Student: The target is adenine phosphoribosyltransferase from a Candidatus Methanomethylophilaceae archaeon.

Target sequence: MEEIVKKGDYLALFSDAGAYEETMKGYMGMFDREVFDVILVSDKASSMFAAVLADRFKKCLIFDPKDVCKGCKVLIMADSLGDGQCLKKTAEAVEAQGGEVLRIGCIVEKSSEGARKSKLLRPYPFEALVLI

Starting antibody Fv: VH: EVQLVESGGALVQPGRSLRLSCAASGFLLSDHSMHWVRQAPGKGLEWVSGIYVLSGSTGYADSVKGRFTISRDNAKNSLYLQVNSLRAEDTALYYCVKARFVILVGSRIVYEFDYWGQGTLVTVSS VL: DIVMTQFPLSLPVTPGEPASISCRSSQSLLHDDEFELLDWYLQKPGQSPQLLIYLADRLFSGVPDRFSGSGSGTDFTLKISRVEAEDVGVYYCMQTKSLYTFGQGTRLEIK

Predicted structure:
Amino acid sequence: MEEIVKKGDYLALFSDAGAYEETMKGYMGMFDREVFDVILVSDKASSMFAAVLADRFKKCLIFDPKDVCKGCKVLIMADSLGDGQCLKKTAEAVEAQGGEVLRIGCIVEKSSEGARKSKLLRPYPFEALVLI
Amino acid sequence: EVQLVESGGALVQPGRSLRLSCAASGFLLSDHSMHWVRQAPGKGLEWVSGIYVLSGSTGYADSVKGRFTISRDNAKNSLYLQVNSLRAEDTALYYCVKARFVILVGSRIVYEFDYWGQGTLVTVSS
Amino acid sequence: DIVMTQFPLSLPVTPGEPASISCRSSQSLLHDDEFELLDWYLQKPGQSPQLLIYLADRLFSGVPDRFSGSGSGTDFTLKISRVEAEDVGVYYCMQTKSLYTFGQGTRLEIK
Repeated sequence: MEEIVKKGDYLALFSDAGAYEETMKGYMGMFDREVFDVILVSDKASSMFAAVLADRFKKCLIFDPKDVCKGCKVLIMADSLGDGQCLKKTAEAVEAQGGEVLRIGCIVEKSSEGARKSKLLRPYPFEALVLI
Repeated sequence: EVQLVESGGALVQPGRSLRLSCAASGFLLSDHSMHWVRQAPGKGLEWVSGIYVLSGSTGYADSVKGRFTISRDNAKNSLYLQVNSLRAEDTALYYCVKARFVILVGSRIVYEFDYWGQGTLVTVSS
Repeated sequence: DIVMTQFPLSLPVTPGEPASISCRSSQSLLHDDEFELLDWYLQKPGQSPQLLIYLADRLFSGVPDRFSGSGSGTDFTLKISRVEAEDVGVYYCMQTKSLYTFGQGTRLEIK
């Protein structure tokens, strides 16, 4: 898993049975204690993982914050967490629709780009499967 | 709902053996690293043993190595700790603990001990 | 095995004041010249231990930012910038480099 993620080829996680299983166990651990209504995702690899997770949790996917229902509890999935700017905008768009952001989950956190240090995502819990 | 229910603790004489059991519900035990942690009366936490999900390997604290054996039965969704040659210093409340994947870094997985049972009491006294 | 030692073992604090807890390991906890394999847990009265900080200085999701961790190698510190009543309990450091070892615990109490 880590080697594939370091190369930035996130779709390759599906082509290695060991890496895929490791990734899915990571996501299950990330989300298994959340009571949520919907997964919001737009990135390609994360959307594919989100489809598998949605089936396992018996939940729906959405791909645009505008589809968030008022009062919905939302998990946000993305491929990477850099400086957090895009994810902050997505989280704010969920809230503008009356949704609640329960957690942001990423495949990778790029620690040198400073999302944790800047505290830009401070009101939102966020996690990643791999730290680089 | 995740639940961990320990059993098998008892009052025993030194040198005796017990088998501690932990029944898990709300998750598949085979999908998670599982651990035993103990707490002696009035003392802090002591990690005792673990079994890891990905490798299936086992680990033991030096204080119990060679005397204790961790195992699991996936069909019964249960974790076990065979505790042999018990000593007075093994007197403790024994917790069954689930570990959650947090993040992968430098080829190591960081775990959170996220669910703990109520514990089963082992008292070793003459 | 790696020995973990905490200071102090008992810490009475007035609400609103800072608190600092030290943890020392018998061996370096540095992994891959980059990551410090040390976690901090809090066990509140009547509750299971909960993760506060992992990799020495990374705040776990949902933990208030008045908590912070620092240190490297063998010396680590947990700080609470302003102690609140809900912070009472026993704080444990735990090394994760070679299996697991908890420190003895530090009991934080409101005086």

Tutor: All structures and outcomes here are computed predictions, untested by experiment.

Student: Numbering each chain sequentially, is the antibody predicted to bind worse after heavy-chain R100V?

Tutor: Yes, it is predicted to bind worse. In CDR-H3, R100 forms a salt bridge with target E127 and rests against G29, hydrogen-bonding to its backbone. Valine's side chain can make neither polar link, and the variant has no reliable pose. The starting design remains the template.

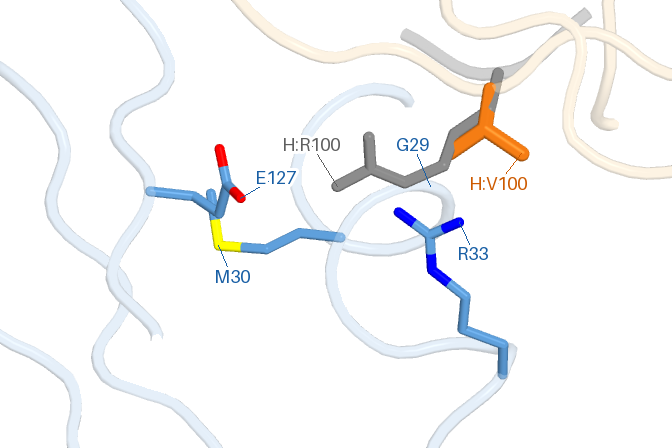
Heavy-chain R100V near target G29, R33 and E127, with the old side chain gray, the new one orange and target residues blue. Each close-up shows one of several predicted models, with close polar atoms joined by dashes; the text follows the consensus of the predictions, so the two can differ.

Student: Is predicted binding lost with heavy-chain D31Y and V102I?

Tutor: Yes, it declines. D31 in CDR-H1 only grazes target K25, and V102 in CDR-H3 only grazes A128. Such faint contacts explain little, and the model cannot place the variant with confidence. Neither replacement can be blamed alone.

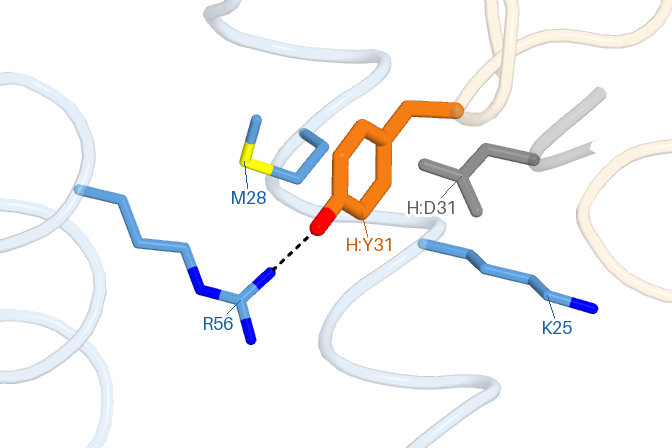
Heavy-chain D31Y with target K25, M28 and R56.

Student: Predict the effect of heavy-chain L104Q on complex formation.

Tutor: Complex formation is predicted to be disfavoured. L104 in CDR-H3 lies against target M1, E2 and V130, while its backbone hydrogen-bonds with those of L129 and L131. Glutamine yields no dependable pose, perhaps because a polar amide suits this largely greasy patch poorly.

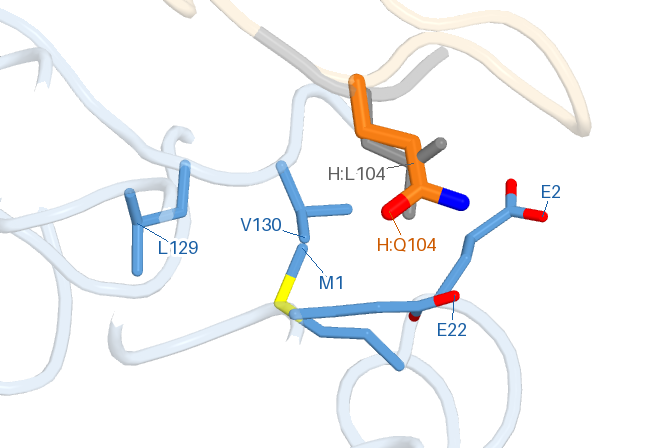
Heavy-chain L104Q with target M1, E2, L129 and V130.

Student: Does heavy-chain R100S make a worse binder than the template in the model?

Tutor: Yes, modelled binding is worse. Serine can hydrogen-bond, but it is uncharged and probably too short to span target G29 and E127 as arginine does. As with valine, no clear pose emerges.

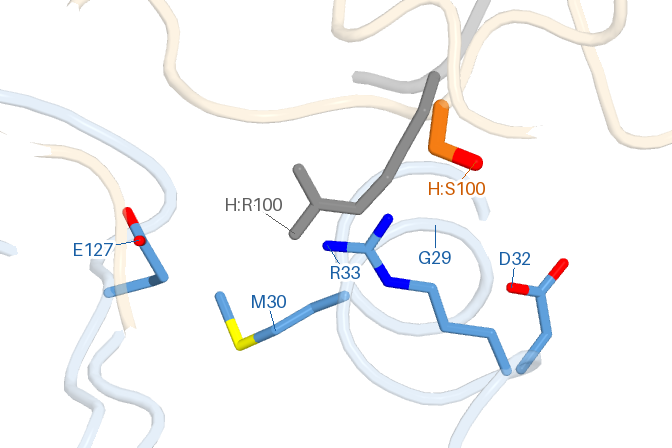
Heavy-chain R100S with target G29, R33 and E127.

Student: Does heavy-chain L104S cost any predicted binding?

Tutor: Yes, it falls, and the pose is uncertain. Serine offers little to replace leucine's packing against target M1 and V130. Both polar replacements retain the backbone groups, so the nonpolar side chain seems to matter, possibly by holding the loop where those groups can pair.

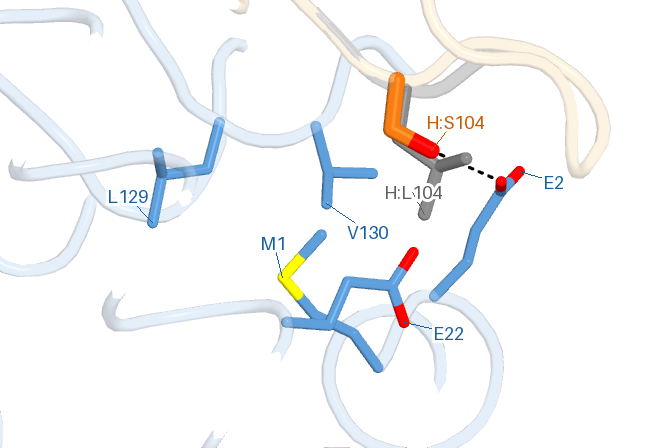
Heavy-chain L104S with target M1, E2, L129 and V130.

Student: What do heavy-chain V53L and I103G do to complex formation?

Tutor: They are predicted to disfavour it. V53 in CDR-H2 touches target K25, and I103 in CDR-H3 covers A128, V130 and L131. Glycine removes that cover and may loosen the loop, while leucine may crowd K25. With no trustworthy pose and both made together, the cause stays open.

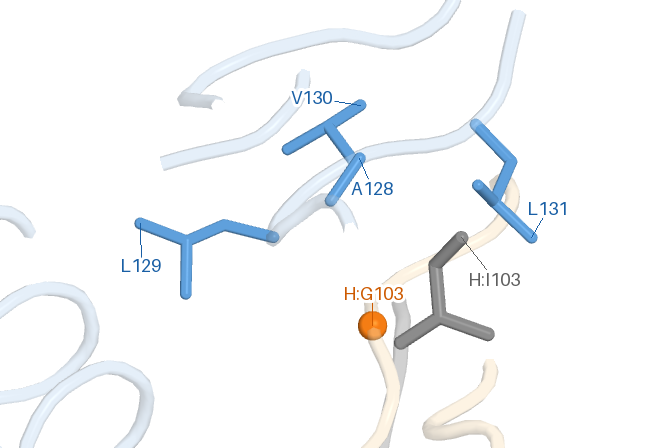
Heavy-chain I103G with target A128, L129, V130 and L131.

Student: Is the antibody expected to bind worse after heavy-chain H32F?

Tutor: No, it is expected to bind better. The CDR-H1 histidine scarcely reaches target D32, whereas phenylalanine packs against both D32 and M28. A larger, less polar ring plausibly suits the methionine. Heavy-chain D31 also gains a salt bridge with target R56, and heavy-chain L54 gains contact with E21. This becomes the template.

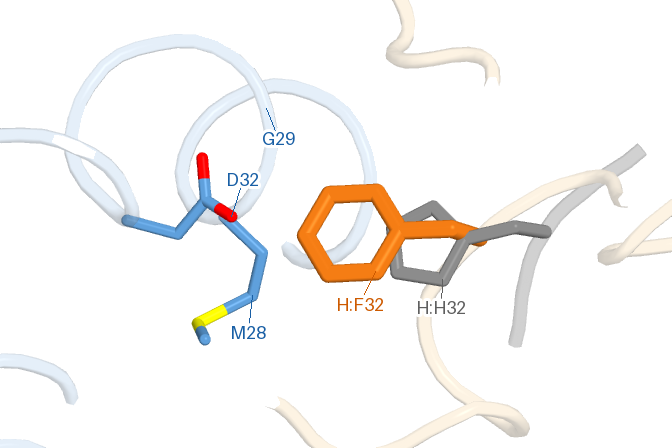
Heavy-chain H32F with target M28, G29 and D32.

Student: Is predicted binding lost with heavy-chain D31Q and light-chain R58Y?

Tutor: Yes, it drops sharply, leaving no credible pose. D31 forms salt bridges with target K25 and R56. R58 in CDR-L2 forms one with E109 and leans on L131 and R116, despite sharing R116's charge. Both replacements remove a paired charge, a likely cost, though their shares cannot be separated.

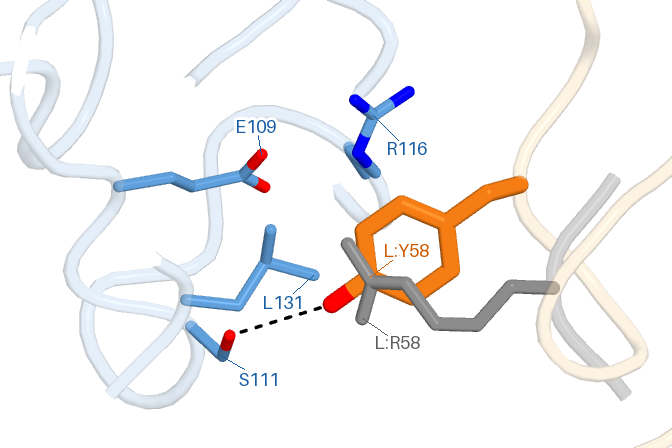
Light-chain R58Y with target E109, R116 and L131.

Student: Predict how heavy-chain I103P affects complex formation.

Tutor: It is predicted to be strongly disfavoured, with no settled pose. Isoleucine sits against the target strand at A128, V130 and L131. Proline has less reach, restricts the backbone and lacks an amide hydrogen. Like glycine, it is probably a poor fit for a segment running alongside a strand.

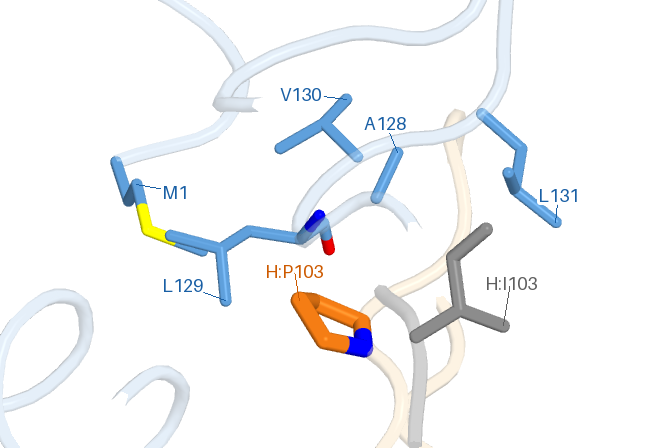
Heavy-chain I103P with target A128, V130 and L131.

Student: Does heavy-chain K98Y give a worse predicted binder than the template?

Tutor: Yes, much worse. K98, at the base of CDR-H3, forms a salt bridge with target D32. Tyrosine removes the charge and adds bulk, either of which could explain why the variant cannot be placed reliably.

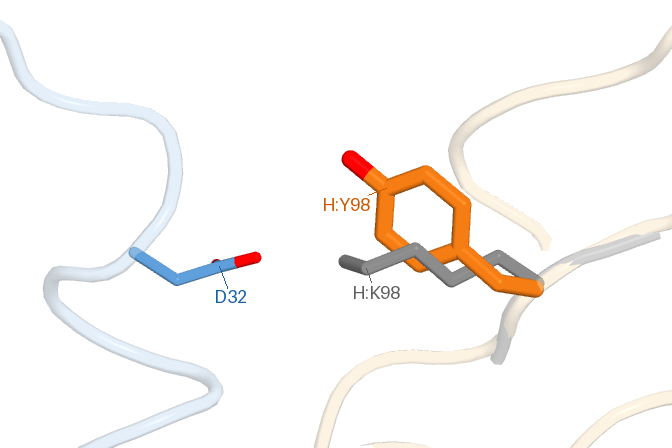
Heavy-chain K98Y near target D32, with the variant laid onto the earlier design's pose.

Student: Is modelled binding lost with heavy-chain E112Y?

Tutor: No, it makes a large gain. E112 in CDR-H3 has a salt bridge with target R33, while tyrosine merely brushes E127, so the direct contacts don't explain it. Elsewhere, heavy-chain F32 gains packing on target G29, V102 on L131 and I103 on M1. Heavy-chain D31 loses its bridge to target R56, L54 its contact with E21, and F101 its contact with L129. The loops may be settling into a better fit. This is the new template.

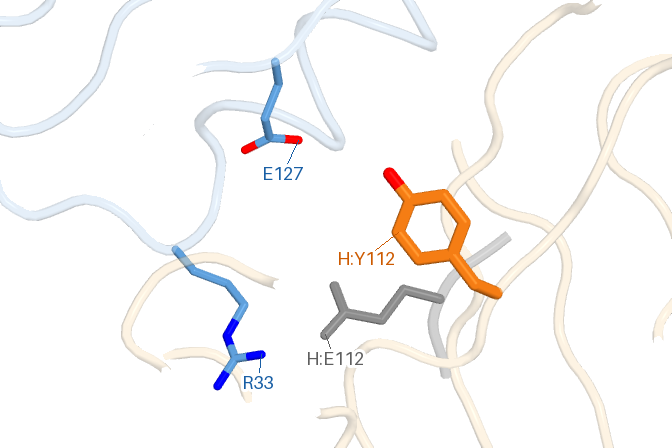
Heavy-chain E112Y with target R33 and E127.

Student: What is the forecast for complex formation with heavy-chain V105H and S107H?

Tutor: It is predicted to be about unchanged. In CDR-H3, V105 lightly touches target E2 and L131, while H105 packs against I132. H107 keeps serine's hydrogen bonds to E2 and adds packing and a hydrogen bond with E3. The added contacts bring no evident benefit, so the template stays.

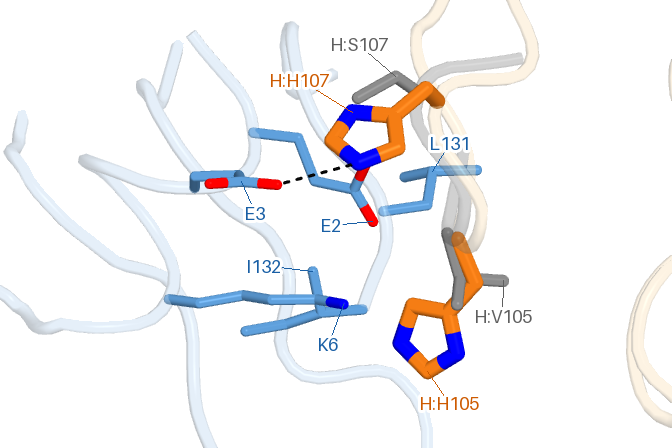
Heavy-chain S107H and V105H with target E2, E3, L131 and I132.

Student: Is predicted binding worse after heavy-chain R100Y and light-chain L55I?

Tutor: Yes, far worse. Y100 still rests on target G29, but loses the hydrogen bond to its backbone and trades the E127 salt bridge for a hydrogen bond. Light-chain position 55, in CDR-L2, just skims target L131 either way, and heavy-chain V102 gains contact with L129. Given the valine and serine results, losing arginine is the likelier cause, although this pair doesn't isolate it.

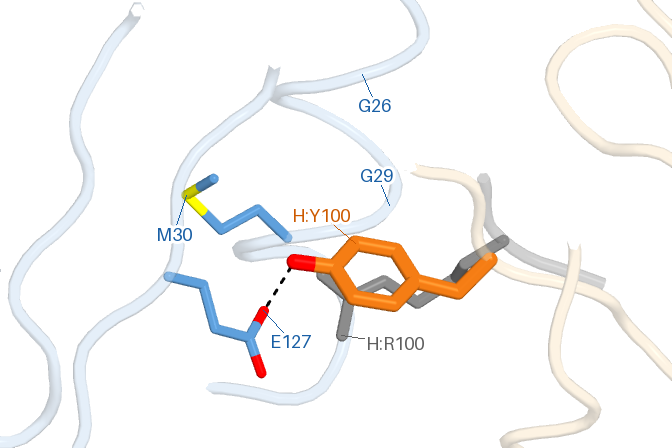
Heavy-chain R100Y with target G29, M30 and E127.

Student: Do heavy-chain L54F and V105E lose predicted binding?

Tutor: No, it improves. In CDR-H2, F54 keeps leucine's contacts with target E22 and K25 and extends along the helix to E21. E105 replaces valine's faint contacts with a salt bridge to K6, though it sits near the like-charged E2. Heavy-chain Y115 gains packing on target R33, while heavy-chain F32 loses contact with D32 and G106 loses its backbone hydrogen bond to E2. Either replacement could drive the improvement, and both enter the template.

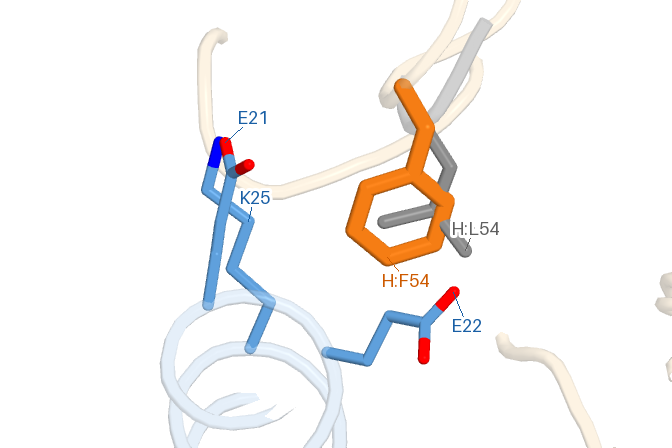
Heavy-chain L54F with target E21, E22 and K25.

Student: Which design is best overall?

Tutor: The one carrying heavy-chain H32F, E112Y, L54F and V105E. It is predicted to bind far better than the start, with a confidently modelled interface.

Its sequence is: VH: EVQLVESGGALVQPGRSLRLSCAASGFLLSDFSMHWVRQAPGKGLEWVSGIYVFSGSTGYADSVKGRFTISRDNAKNSLYLQVNSLRAEDTALYYCVKARFVILEGSRIVYYFDYWGQGTLVTVSS VL: DIVMTQFPLSLPVTPGEPASISCRSSQSLLHDDEFELLDWYLQKPGQSPQLLIYLADRLFSGVPDRFSGSGSGTDFTLKISRVEAEDVGVYYCMQTKSLYTFGQGTRLEIK

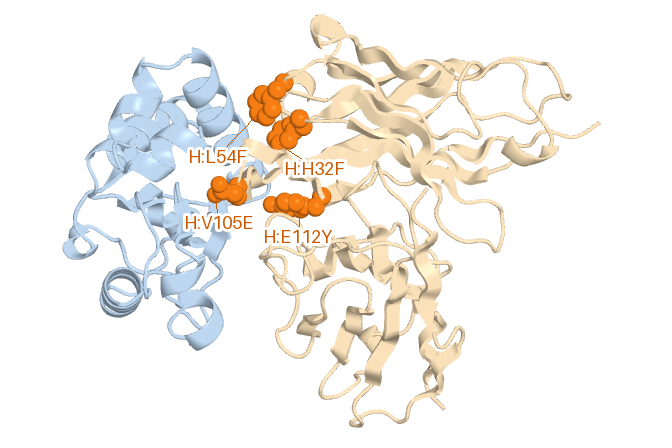
The whole final complex, with the target pale blue, the antibody pale orange and side chains that differ from the start as orange spheres.

Student: What does this target want from a binder?

Tutor: The predictions favour a CDR-H3 that runs along target L129 to L131, with hydrophobic side chains at heavy-chain 103 and 104. In the final model, I103 makes the backbone hydrogen bonds first made by L104. They also favour positive charges at heavy-chain R100 and K98, facing target E127 and D32, and support keeping light-chain R58 opposite E109, though it is never changed alone.

Aromatic rings suit heavy-chain 32, against target M28 and G29, and heavy-chain 112, where the benefit seems indirect. Heavy-chain F54 on the helix and E105 beside target K6 are supported only as a pair.

The predictions argue against neutral residues at heavy-chain 98 or 100, polar ones at 104, and proline or probably glycine at 103. Contacts alone can mislead: extra ones may add nothing, and a salt bridge may be worth giving up.